Changes to a minibinder against a pyrimidine/purine nucleoside phosphorylase

The target was pyrimidine/purine nucleoside phosphorylase from Nitrosomonadales.

Target sequence: MSDRIDNVSVGKKANVFFDGKCVSHSVFFPDGSRKTVGVVLPHSKLTFNVGTPELMEISGGTCQVRIAGESGFKTYAEGSSFSVAANGSFDIHTDADAVHYVCSFG

Starting binder sequence: SLAEFEREARRLLDMLEQATAAGVDDEPIYFEIWQRFMRLRKAGEDDPEQKAIAERYLARFNAVYKKHGIEPGAP

A model of the two together, with the target as the first chain:
Amino acid sequence: MSDRIDNVSVGKKANVFFDGKCVSHSVFFPDGSRKTVGVVLPHSKLTFNVGTPELMEISGGTCQVRIAGESGFKTYAEGSSFSVAANGSFDIHTDADAVHYVCSFG
Amino acid sequence: SLAEFEREARRLLDMLEQATAAGVDDEPIYFEIWQRFMRLRKAGEDDPEQKAIAERYLARFNAVYKKHGIEPGAP
Repeated sequence: MSDRIDNVSVGKKANVFFDGKCVSHSVFFPDGSRKTVGVVLPHSKLTFNVGTPELMEISGGTCQVRIAGESGFKTYAEGSSFSVAANGSFDIHTDADAVHYVCSFG
Repeated sequence: SLAEFEREARRLLDMLEQATAAGVDDEPIYFEIWQRFMRLRKAGEDDPEQKAIAERYLARFNAVYKKHGIEPGAP
């Protein structure tokens, strides 16, 4: 996958969550769709509660993720992805390295 | 208690409706309200009566977010 997203506008105000442990920006495509591009800082243990379905693509680093309803944590490294159903949730744990992601909706 | 559970669900929904009516353009507020509701839903998941209340309110939360084009769980 390319390390860039082309032909988008970027929301200037960052989305800041969990006292700064997760930060993202929204990016908007010409067709009106939106993604977020963000980072989870090192040594974070966060829970996200999903509204609409999400695809989380890991673009840097390695994290441990447990999706609600599944038995345990799995490792997701750069180039891997996971999906979360509507109204679902996931736990994401980072170690020494920040984890970079692109999140798609729908 | 069951009454307290529903009171909290309603309080959170009222907060959401007030913020959307006021046109609040602050994504973290909508994220935080959603997080609190989903924690409440998780807390009641093993009690059939609390679970039924949570699912009823979940539908109402989703309707408000959809009406206003907000993705509350977006990371």

All the structures, and every gain, loss or tie in binding, were computed estimates rather than measurements.

Following the change of Leu58 to Asp in the binder's third helix, the target was predicted to be bound far worse than by the starting design, which remained the incumbent. Leucine had rested against target Asn87, whereas aspartate made no lasting contact. Binder Arg41 and Asn62 also lost their hydrogen bonds to Asn87, suggesting that the new charge unsettled that corner.

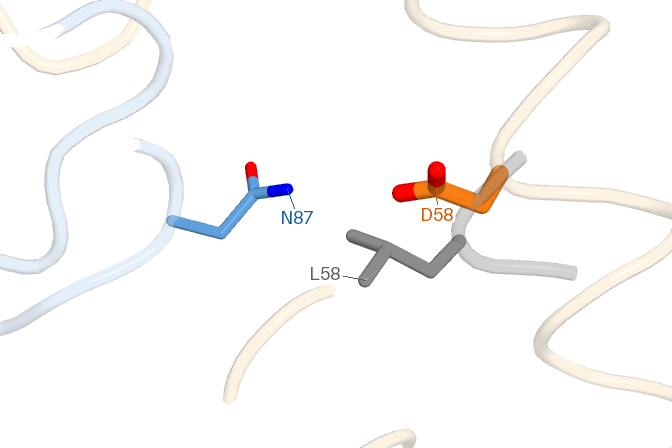
Leu58 to Asp near target Asn87, with the old side chain gray, the new one orange and target residues blue. These views use one predicted model apiece and draw its polar contacts as dashes; the text goes by what most predictions agree on, which may be fewer bonds.

Next to the incumbent, the Gly73 to Asn mutant bound worse in the prediction. This glycine in the binder's tail had grazed target Phe48 through Gly51. Asparagine instead lay against target Phe105, its backbone bonding to target Arg34, while binder Trp34 lost contacts with target Asn49 and Val50. Making room for a side chain probably displaced the tail.

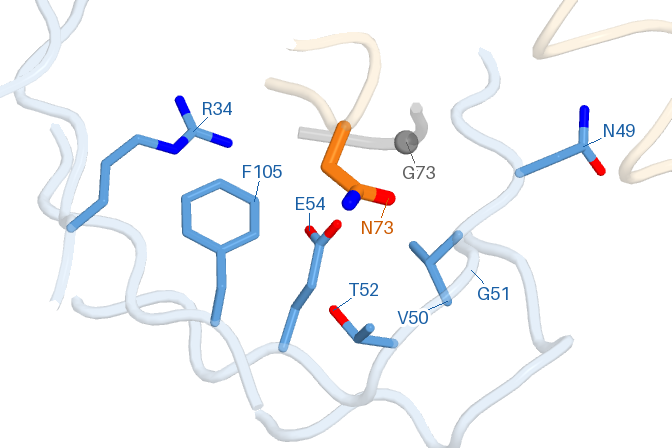
Gly73 to Asn, with target Arg34, Asn49, Val50, Gly51 and Phe105.

With Glu27 to Tyr in the second helix, the binder's modelled hold was essentially unchanged. Glutamate had only brushed target Asn15, and the ring settled against both Asn15 and Phe17. However, binder Arg41 lost its bond to target Asn87, perhaps offsetting the gain, and the change was not kept.

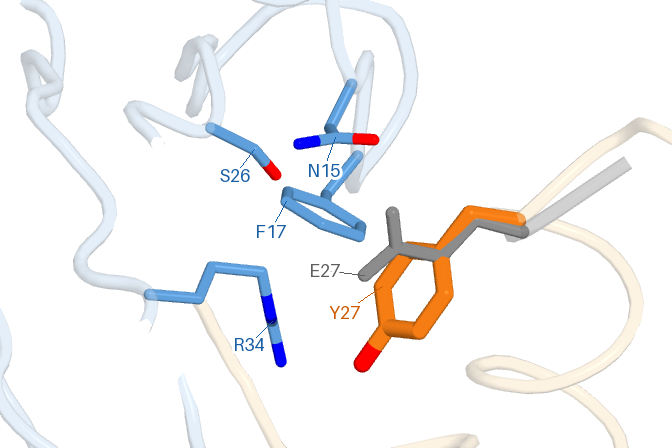
Glu27 to Tyr, with target Asn15, Phe17 and Arg34.

After Phe31 to Met, also in the second helix, predicted binding was far worse than the incumbent's. The ring had nestled among target Phe17, Phe18 and Phe48, and the mutant could not be placed reliably. A flexible chain, though hydrophobic, was apparently a poor substitute in this aromatic cluster.

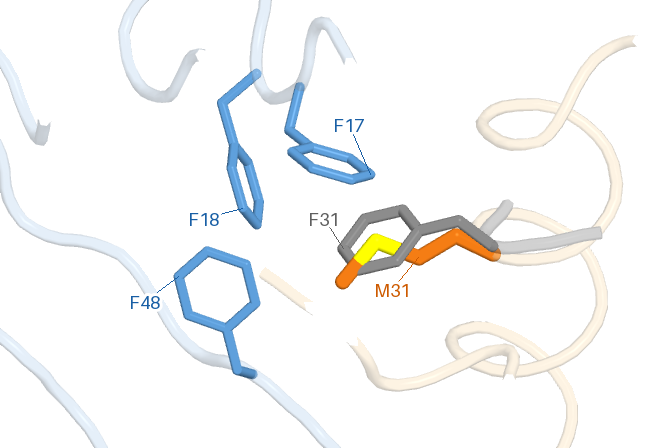
Phe31 to Met, with target Phe17, Phe18 and Phe48.

Compared with the incumbent, the mutant combining Glu27 to Ser and Glu71 to Tyr was predicted to bind worse. Ser27 made no persistent contact. In the tail, Glu71 had hydrogen-bonded to target Thr52 and leaned on Phe105, but tyrosine moved to target Phe28 and Arg34. Binder Trp34 again lost contacts with target Asn49 and Val50. Neither change could be blamed alone.

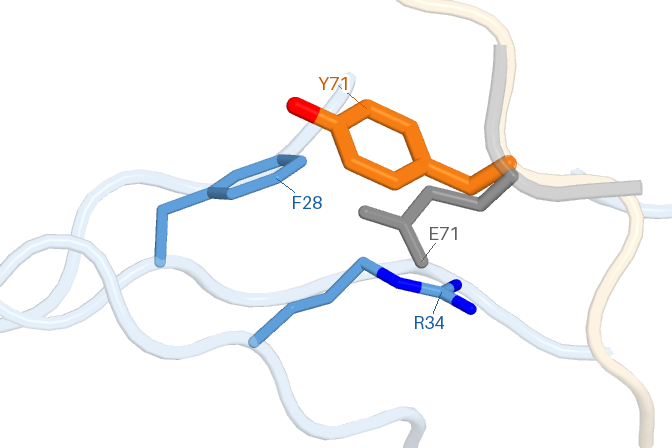
Glu71 to Tyr near target Phe28 and Arg34, with the old binder laid onto the new pose.

With Phe31 to Leu and Glu71 to Ser together, the computed hold loosened greatly, and no trustworthy complex emerged. The pair removed both the ring facing the target's phenylalanines and the glutamate that reached target Thr52. The methionine result made position 31 a suspect, though this mutant did not isolate it.

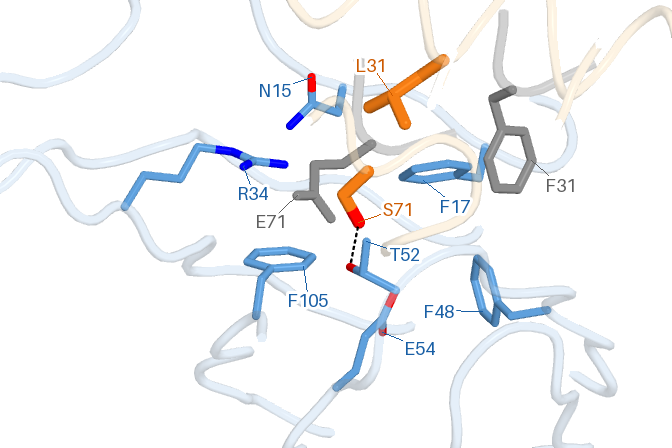
Phe31 to Leu and Glu71 to Ser, with target Phe17, Phe48, Thr52 and Phe105.

Following Arg39 to Glu in the second helix, the target was predicted to be bound better, and this mutant became the incumbent. Neither side chain made steady contact with the target, so the contacts did not explain the gain. Removing a positive charge may have helped indirectly.

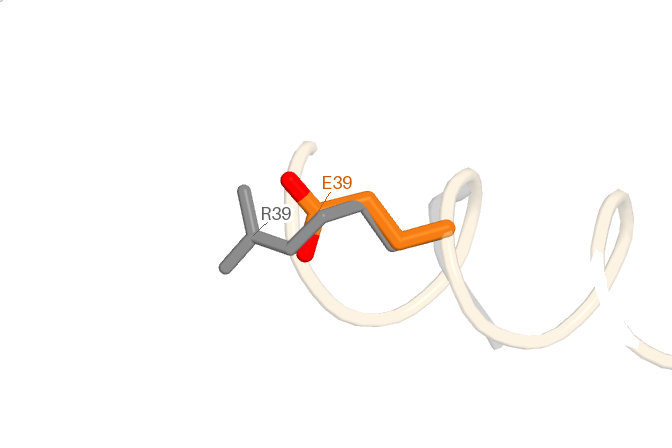
Arg39 to Glu, with no target residue close enough to draw.

Against the new incumbent, the mutant carrying Gly73 to Ala and Ala74 to Arg bound far worse in the model, with no dependable placement. Gly73 had skimmed the target surface and Ala74 had sat against target Phe105. Extra bulk probably did not fit there, although the two effects could not be separated.

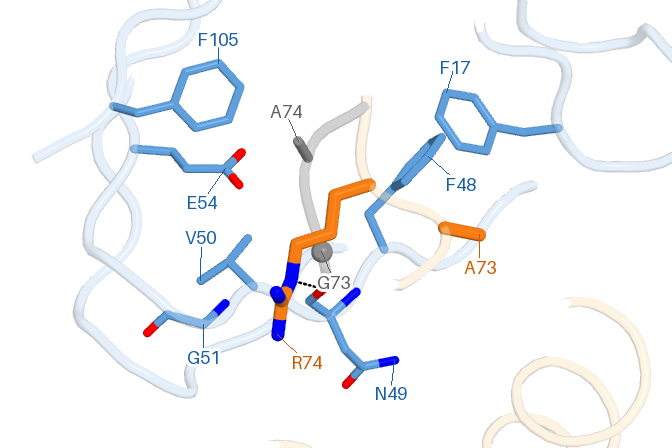
Gly73 to Ala and Ala74 to Arg, with target Phe48, Asn49, Glu54 and Phe105.

With Gln35 to Met in the second helix, the predicted hold weakened sharply, and the binder's position became uncertain. Glutamine had hydrogen-bonded to the backbone of target Thr47 and Asn49, and to the Asn49 side chain. Methionine is similar in length but lacks the amide, so it presumably left that strand without its partner.

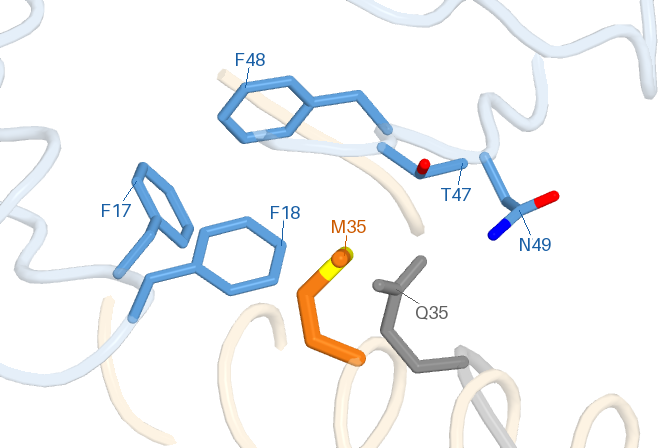
Gln35 to Met, with target Thr47, Phe48 and Asn49.

After the C-terminal Pro75 was changed to Asp, the target was expected to be bound worse than by the incumbent. Proline had filled a pocket lined by target Phe48, Tyr101, Cys103 and Phe105. Of that packing, aspartate kept only Phe48, and it brought its charge close to target Glu54. Repulsion and poorer filling probably both contributed.

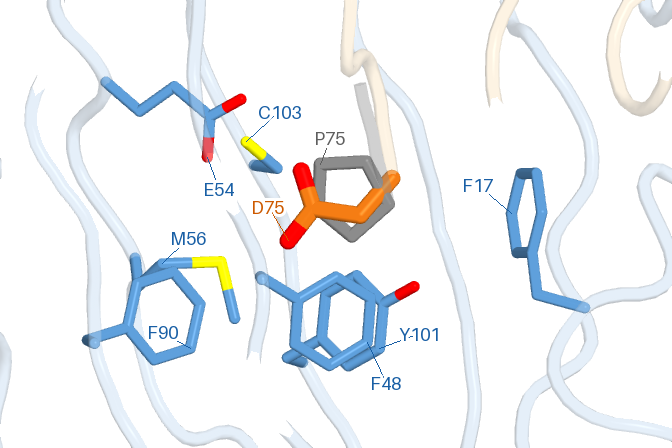
Pro75 to Asp, with target Phe48, Glu54, Tyr101 and Cys103.

Next to the incumbent, the Phe31 to Asn mutant was computed to bind far worse, and it found no convincing pose. A small polar amide could hardly replace a ring among target Phe17, Phe18 and Phe48.

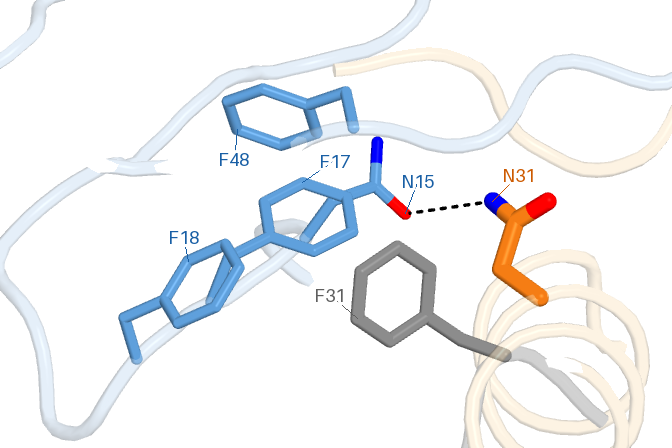
Phe31 to Asn, with target Phe17, Phe18 and Phe48.

With Pro75 to His, the modelled hold tightened, and this mutant, which retained Glu39, became the incumbent. Like proline, histidine lay against target Phe48, Tyr101 and Cys103, but it also reached Phe17 and Met56 and hydrogen-bonded to Glu54 and Tyr101. A ring with polar nitrogens seemed to suit a greasy pocket containing the acid that aspartate had confronted. Elsewhere, binder Glu27 gained a salt bridge to target Arg34, while hydrogen bonds to target Asn87 and Thr52 were lost.

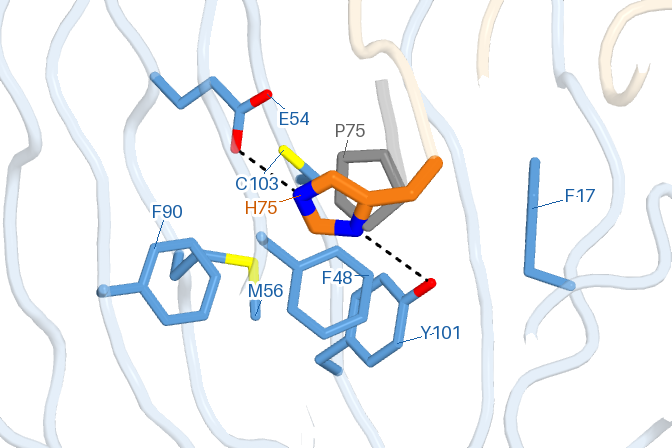
Pro75 to His, with target Phe17, Phe48, Glu54, Met56, Tyr101 and Cys103.

Following Glu27 to Lys, predicted binding fell far below the incumbent's. Lysine still touched target Asn15, but the salt bridge to target Arg34 was gone. Neutral tyrosine had been tolerated before that bridge existed, so the penalty may have reflected both the lost bridge and a positive charge near the arginine.

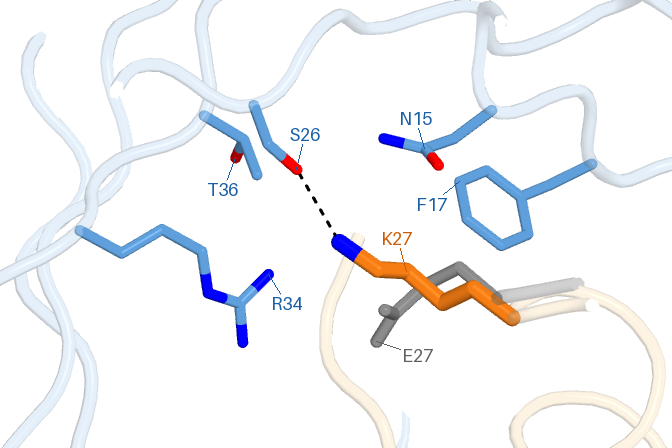
Glu27 to Lys, with target Asn15, Phe17 and Arg34.

Beside the incumbent, the Glu8 to Arg mutant bound about equally well in the prediction and was not kept. This position in the first helix engaged the target with neither side chain, which probably made the charge reversal harmless.

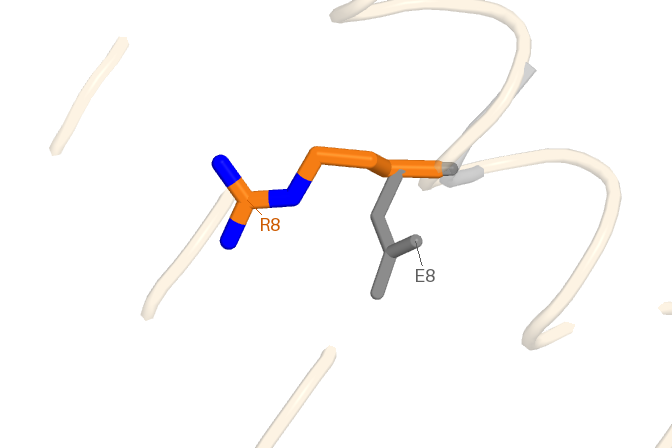
Glu8 to Arg, with no target residue near enough to draw.

With Met38 to Pro, the computed hold loosened drastically, and no reliable complex was found. Methionine had lain against target Asn49 and Asn87. Proline lacks that reach and cannot donate a backbone hydrogen bond, so it probably also distorted the second helix.

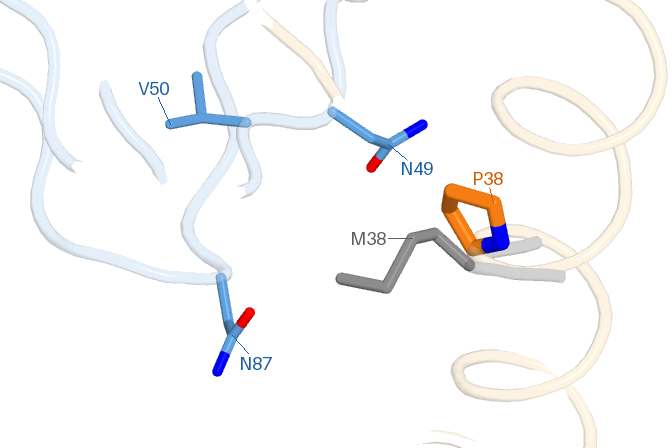
Met38 to Pro near target Asn49, Val50 and Asn87, with the mutant laid onto the earlier design's pose.

Following Ala54 to Gly and Asn62 to Gln, both in the third helix, the target was predicted to be bound better, and the pair joined Glu39 and His75 in the incumbent. Position 54 made no lasting contact before or after. Asn62 had by then only grazed target Asn87, and the longer glutamine restored a hydrogen bond. Binder Glu39 and Lys42 gained bonds to target Asn49, and Lys42 also to Ser89, while binder Leu58 left Asn87. The added reach was a plausible cause, but neither change was tested alone.

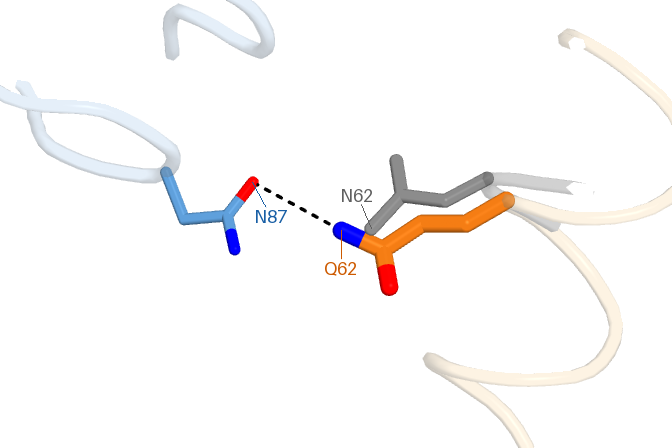
Asn62 to Gln, with target Asn87.

Relative to that incumbent, the mutant with Phe31 to Tyr and Met38 to Gln was predicted to bind far worse. Tyrosine kept target Phe17 and Phe18 and bonded to the Asn49 backbone, but lost Phe48. Gln38 touched target Asn49 but not Asn87, and binder Gln62 lost its bond there too. The added polarity apparently cost useful packing, though either change could have been responsible.

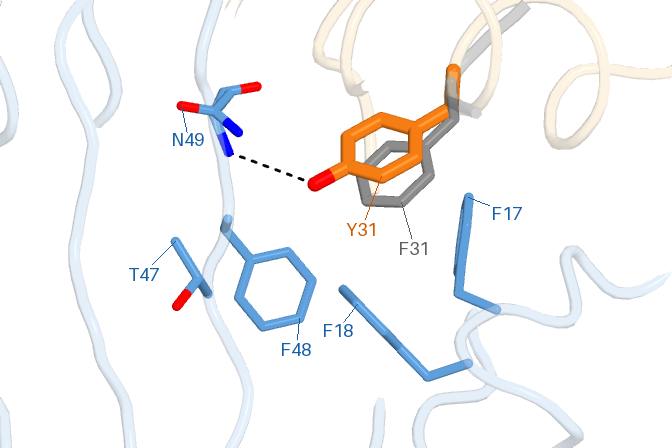
Phe31 to Tyr, with target Phe17, Phe18, Phe48 and Asn49.

With Glu39 to Asn, the expected hold was about the same, and the incumbent stayed. Asparagine preserved the hydrogen bond to target Asn49, although binder Trp34 lost one to the Val50 backbone. A negative charge thus seemed unnecessary, and the earlier gain may have come from removing arginine.

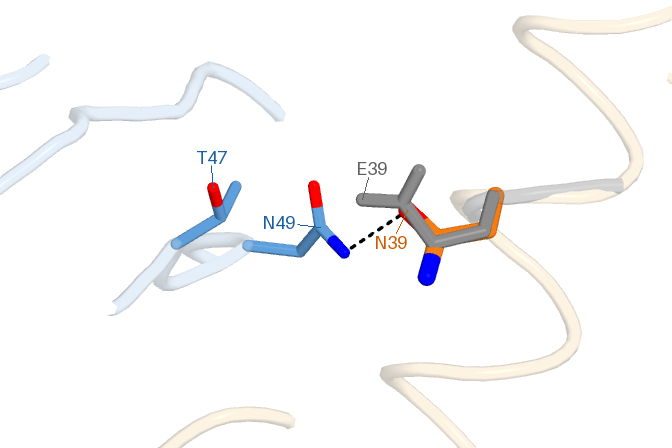
Glu39 to Asn, with target Thr47 and Asn49.

The best design overall carried Arg39 to Glu, Ala54 to Gly, Asn62 to Gln and Pro75 to His. It was predicted to bind far better than the starting design, with a confidently modelled interface.

Final binder sequence: SLAEFEREARRLLDMLEQATAAGVDDEPIYFEIWQRFMELRKAGEDDPEQKAIGERYLARFQAVYKKHGIEPGAH

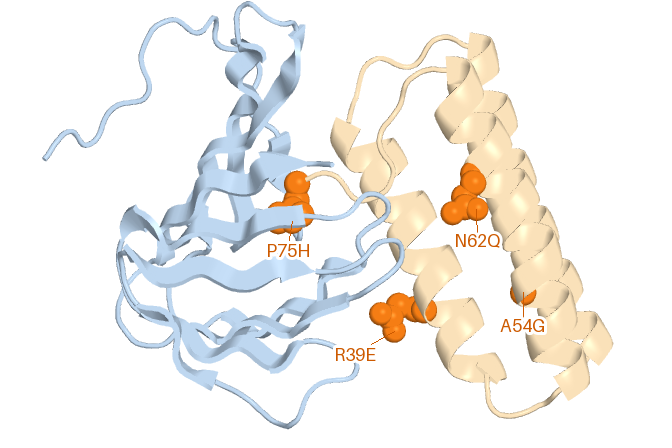
The whole final complex, with the target pale blue, the binder pale orange and side chains differing from the start shown as orange spheres.

The predictions favored a binder that met this target with its second helix and its tail. On the helix, they favored Phe31 among target Phe17, Phe18 and Phe48, the amide of Gln35 against the backbone of target Thr47 and Asn49, and Met38 spanning target Asn49 and Asn87. Trp34, never varied, covered target Asn49 through Gly51. In the tail, they favored small residues at 73 and 74, and histidine at 75 to fill the pocket and bond to target Glu54 and Tyr101. Around the edges, they supported Glu27 opposite target Arg34, Glu or Asn at 39 beside target Asn49, and Gln62, tested only with Gly54, reaching target Asn87. They argued against replacing Phe31 or Gln35, putting proline at 38 or aspartate at 58, crowding the tail, and setting like charges beside target Arg34 or Glu54.